# Side-chain replacements in a nanobody against MSS4

The target was the guanine nucleotide exchange factor MSS4 homolog from Endopterygota.

Target sequence: MTEEADFSEQITDGKNKSNVRCQFCNCLMLKAQEGTYNQEEVDVPLMTQKQDRTADSLNSEPLKDFWLVKDMMTFENIGFSNTVDGRKFLVCADCERGPVGYHDLSTRHCYLALKRVVHKDT

Starting nanobody, numbered sequentially along its chain: QVQLVESGGGLAQAGGSLRLSCAASGRTSSLKIMAWFRQPPGKEREFVAAGLTSDGSTYYADSVKGRFTISRDNAKNTVYLQMNSLKPEDTAVYYCAASRSLGVFRARHYAYWGQGTQVTVSS

All structures and binding effects described here were computed, and none was measured.

## CDR2 and CDR3 near target N82, E96 and F80

The first mutant, S54M in CDR2, scored level with the starting design in predicted binding. Serine had formed a hydrogen bond with target N82, whereas methionine rested against that residue, and binder R108 lost its hydrogen bond to the backbone of target E76. Exchanging a polar contact for packing apparently gained nothing, so the start remained the running best.

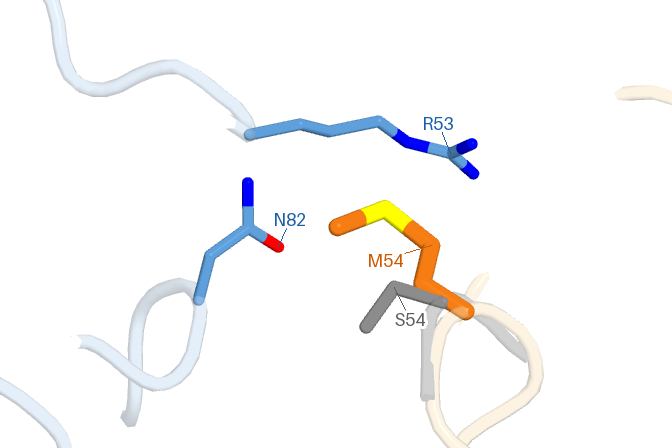
S54M beside target R53 and N82, with the old side chain in gray, the new one in orange and target residues in blue. Only one of the repeated predictions is pictured each time, with dashes for its possible hydrogen bonds; the text goes by what most predictions agree on, which may be fewer bonds.

S101Y, in CDR3, was predicted to diminish binding and was dropped. Serine had only grazed target E96. Tyrosine lay against it, but binder R106 stopped packing against target E76. A rigid aromatic ring may have been an awkward neighbor for the acidic E96, despite the added contact.

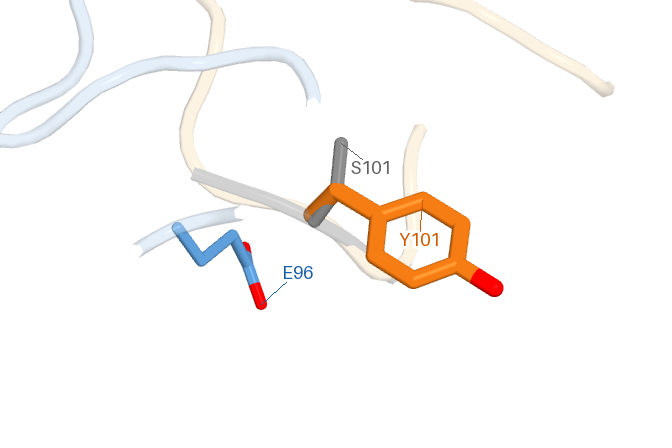
S101Y next to target E96.

The CDR2 replacement L52F came out ahead in the prediction and became the running best. Leucine had scarcely reached target K88, while phenylalanine settled against target F80. Nearby, the backbone of binder T58 gained a hydrogen bond to target R108, and binder Y59 both packed against and hydrogen-bonded to target H103. The meeting of aromatic rings probably buried nonpolar surface and may have seated the whole loop better.

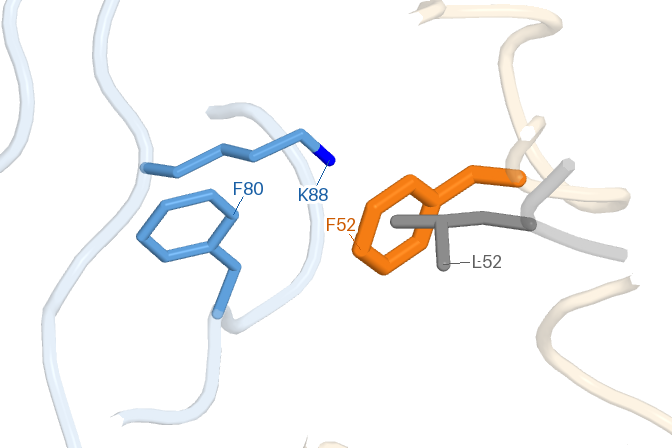
L52F with target F80 and K88.

## The flanks of CDR3

S101M, made on the design carrying F52, was predicted to be harmless but no help, and was not kept. Like tyrosine, methionine turned the serine's faint contact with target E96 into packing. Its flexible chain may have been easier to accommodate than a ring, but neither mutant suggested that covering this glutamate was useful.

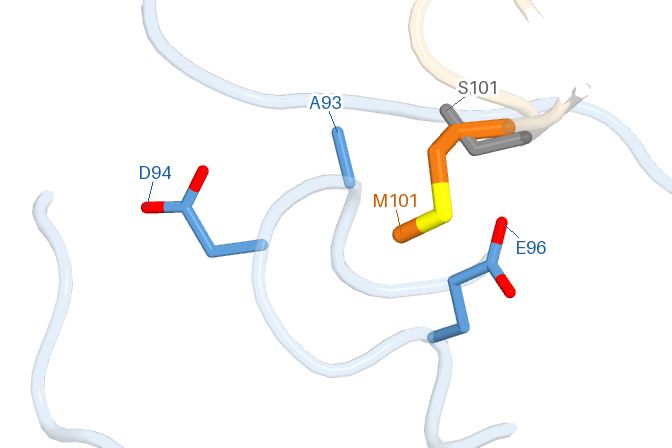
S101M near target A93, D94 and E96.

The calculation was indifferent to Y110F in CDR3, so tyrosine stayed. Neither ring had a lasting contact with the target, although removing the hydroxyl came with changes elsewhere. Hydrogen bonds appeared between the backbones of binder V104 and target I78, from binder R108 to the target E76 backbone, and from binder H109 to target N77. Meanwhile, target D94 lost its salt bridge with binder R108 and its hydrogen bond with H109. These gains and losses may have cancelled.

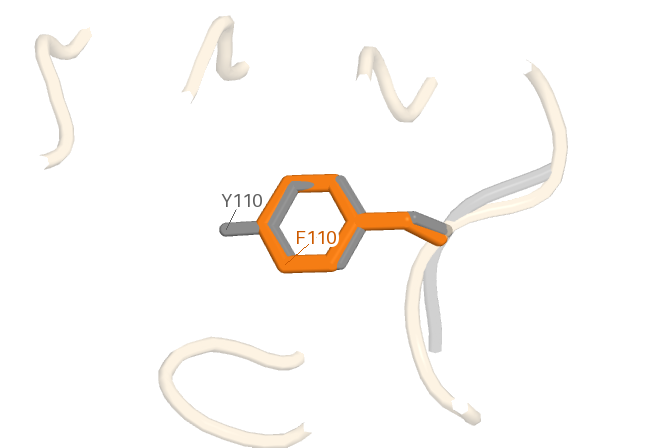
Y110F, with no target residue close enough to be drawn.

## CDR2 beside target K88 and L105

S57W in CDR2 left predicted binding about where it was and was set aside. Serine had merely brushed target K88. Tryptophan spread over K88 and L105, and binder D55 gained a hydrogen bond to the backbone of target T83. There seemed to be room for a large side chain, but the cost of fitting it may have offset the extra contact.

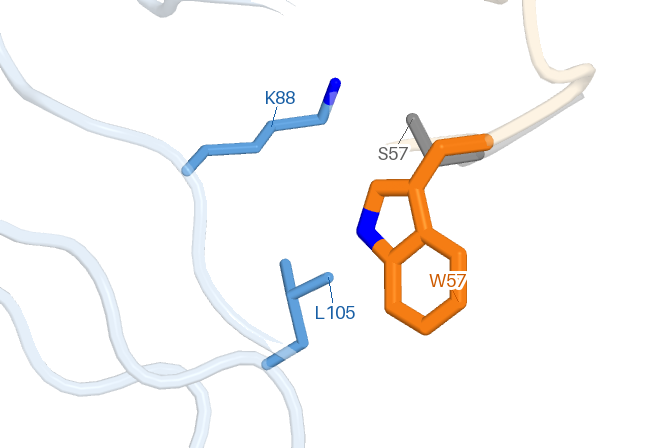
S57W alongside target K88 and L105.

## CDR3 along the target backbone from M73 to F80

R106T, in CDR3, was disfavored by the calculation, and arginine was retained. It had donated hydrogen bonds to the backbone of target M73 and F75 while lying against E76. Threonine kept only a marginal contact with E76. Although it too can donate a hydrogen bond, it was probably too short to reach the carbonyls that arginine had engaged.

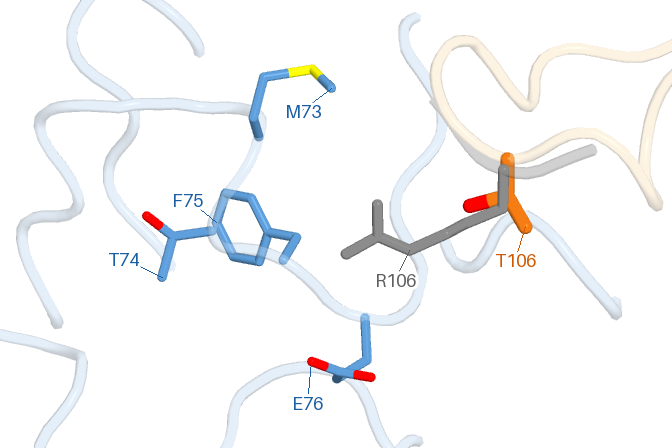
R106T with target M73, T74, F75 and E76.

G103P, in the same loop, came out behind the running best in the prediction and was discarded. Glycine had lightly touched target I78, G79 and A93. With proline, the main chain hydrogen-bonded to that of target F80, and binder R108 and H109 gained hydrogen bonds to target N77. However, the backbone of binder L102 lost its bond to target E96, and binder F105 came away from target I78. Proline restricts backbone geometry, which may have reshaped the loop at a net cost.

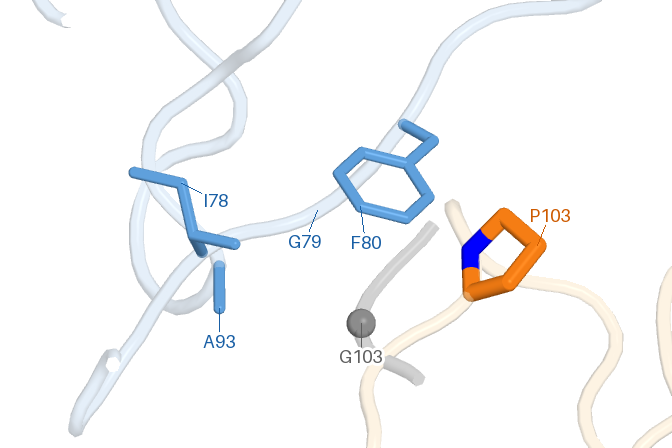
G103P among target I78, G79, F80 and A93.

## Around target K88 and A93

The CDR2 replacement D55N was predicted to diminish binding sharply and was not adopted. Aspartate had made a hydrogen bond to target T83 and a salt bridge with target K88, while asparagine hardly engaged either. Because these side chains are nearly the same size and shape, the loss of negative charge was the likely cause.

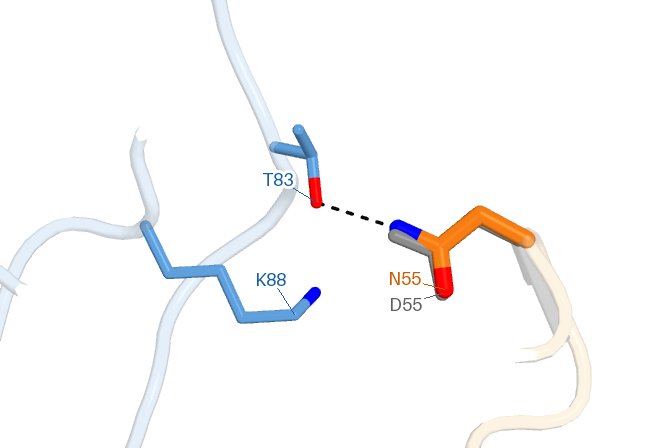
D55N beside target T83 and K88.

In CDR3, G103A scored below the running best in predicted binding, so glycine stayed. The added methyl group turned a glancing contact with target A93 into packing. Binder R108 gained a hydrogen bond to the target E76 backbone, and binder H109 gained one to target N77, but R108 lost its salt bridge with target D94. That bridge had also vanished in Y110F without penalty, so the contacts did not clearly explain the decline.

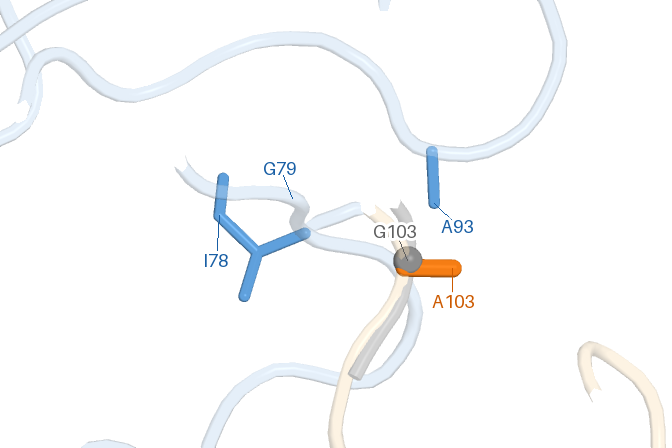
G103A near target I78, G79 and A93.

S57I, in CDR2, was predicted to boost binding and joined F52 in the running best. In place of serine's slight contact with target K88, isoleucine leaned on target L105. Tryptophan had also reached L105 without a benefit, so contact alone was not enough. A compact, branched aliphatic side chain probably fitted beside this leucine more comfortably.

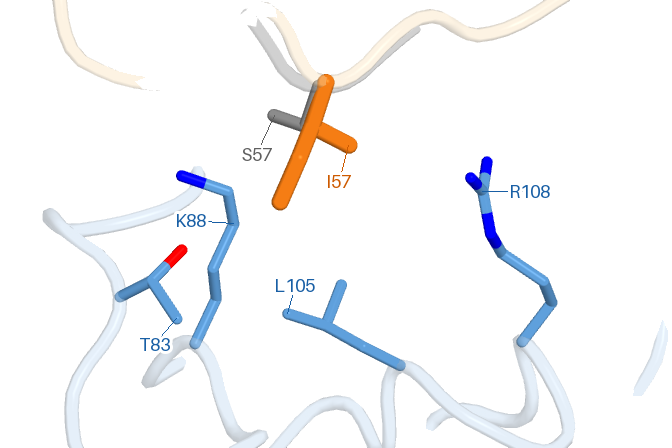
S57I with target T83, K88, L105 and R108.

G103Y, made in CDR3 of the design carrying F52 and I57, was predicted to be harmful and was dropped. Where glycine had skimmed the surface, tyrosine pressed against target G79 and F80. Its neighbor, binder L102, lost both its packing with target V91 and its backbone hydrogen bond to target E96. The ring may have won its contacts by displacing that leucine.

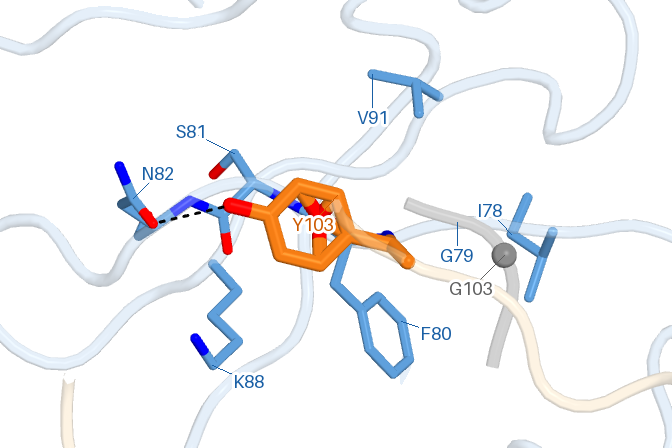
G103Y amid target I78, G79, F80, S81, N82, K88 and V91.

D55N was then tried with I57 present, and it came out far behind in the prediction. Once more, the hydrogen bond to target T83 and the salt bridge with K88 gave way to faint contacts. The added nonpolar packing in CDR2 apparently could not substitute for the charge, and D55 was retained.

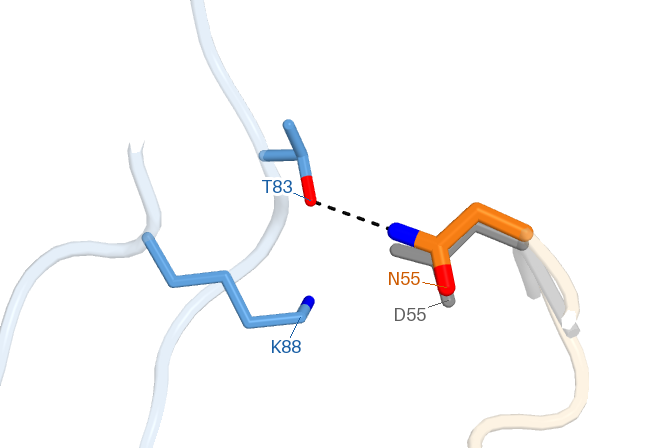
D55N in the design carrying I57, with target T83 and K88.

## CDR3 and the target loop from I78 to N82

The CDR3 replacement G103L was favored by the calculation and entered the running best. Glycine's light contacts with target I78, G79 and A93 gave way to a hydrogen bond between the backbones of L103 and target F80. Binder L102 lost its own backbone bonds to F80 and E96, suggesting that the loop had shifted. In CDR2, F52 gained packing against target S81 and N82, and S54 hydrogen-bonded to N82.

Proline had made the same bond to F80 yet fared poorly, as had both the smaller alanine and the larger tyrosine. Neither that bond nor added bulk was therefore a sufficient explanation. Leucine may have allowed a pose that suited both loops, though the contacts did not reveal why it alone did so.

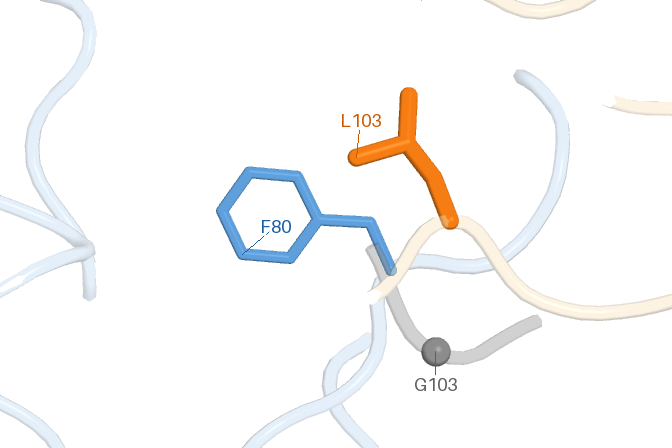
G103L beside target F80, with the old binder laid onto the new pose.

Next door in CDR3, V104I made no appreciable difference to predicted binding, and valine stayed. In the running best, valine sat loosely by target I78, G79 and A93, the residues that G103 had previously bordered. The extra carbon of isoleucine brought it against A93, perhaps too small an addition to matter.

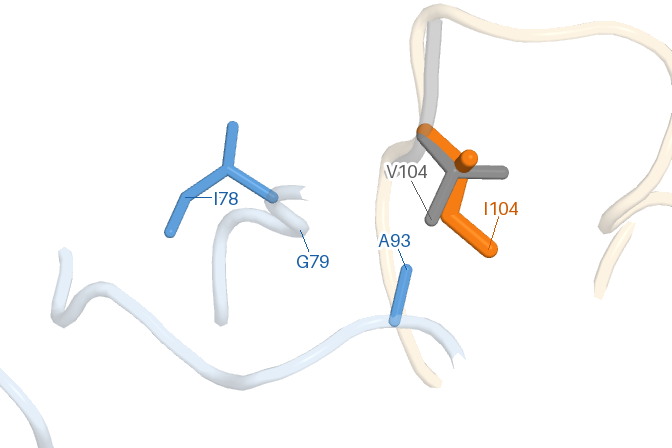
V104I near target I78, G79 and A93.

S99M, near the start of CDR3, was neutral in the calculation and was not carried forward. Neither serine nor methionine held a consistent contact with the target. Elsewhere, binder L102 gained packing against target G79 and F80, while packing was lost between binder F105 and target I78 and between binder H109 and target D94. These indirect changes may have balanced out.

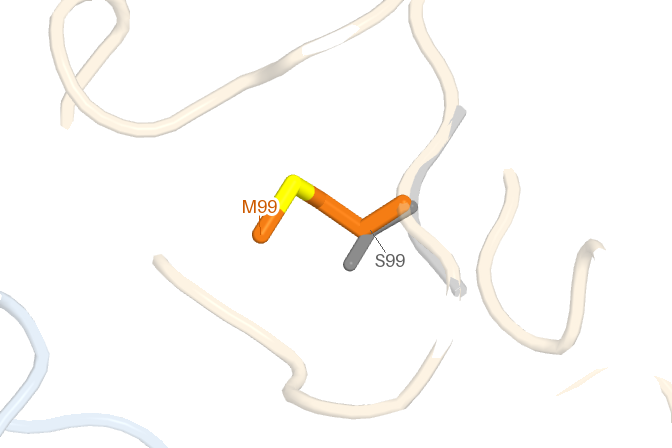
S99M, with no target residue near enough to be shown.

## The whole interface

The best design overall combined L52F, S57I and G103L, and it scored far above the start in predicted binding, with a confidently modelled interface.

Final sequence: QVQLVESGGGLAQAGGSLRLSCAASGRTSSLKIMAWFRQPPGKEREFVAAGFTSDGITYYADSVKGRFTISRDNAKNTVYLQMNSLKPEDTAVYYCAASRSLLVFRARHYAYWGQGTQVTVSS

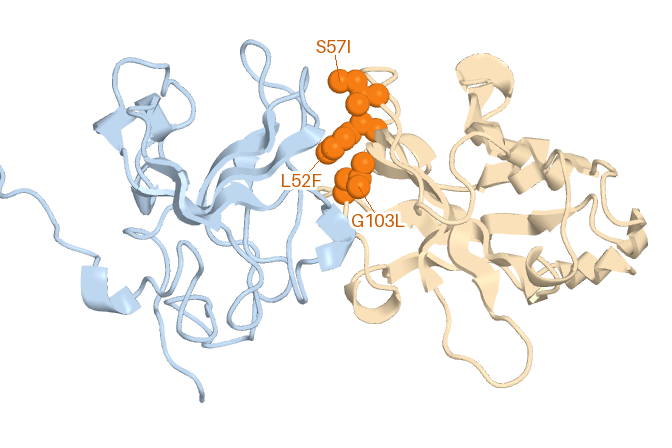
The final complex, with the target in pale blue, the binder in pale orange and the side chains changed by L52F, S57I and G103L as orange spheres.

In CDR2, the predictions favored a negative charge at binder position 55, facing target K88 and T83. They also favored an aromatic ring at 52 against target F80 and a compact hydrophobic side chain at 57 beside target L105. In CDR3, they preferred the long reach of arginine at 106 to the backbone of target M73 and F75, and leucine over the other residues tried at 103. Binder F47, Y59 and F105 together covered the nonpolar surface of target M72, M73, I78 and F80 in the model, although no replacement tested them.

The changes to avoid, by these predictions, were above all neutralizing D55, and also shortening R106 to threonine, placing tyrosine at 101, or placing proline, alanine or tyrosine at 103. The larger side chains tried at 54, 99 and 104 brought no computed benefit. Overall, the calculation favored well-fitted nonpolar side chains near target F80 and L105, with the polar anchors D55 and R106 left intact.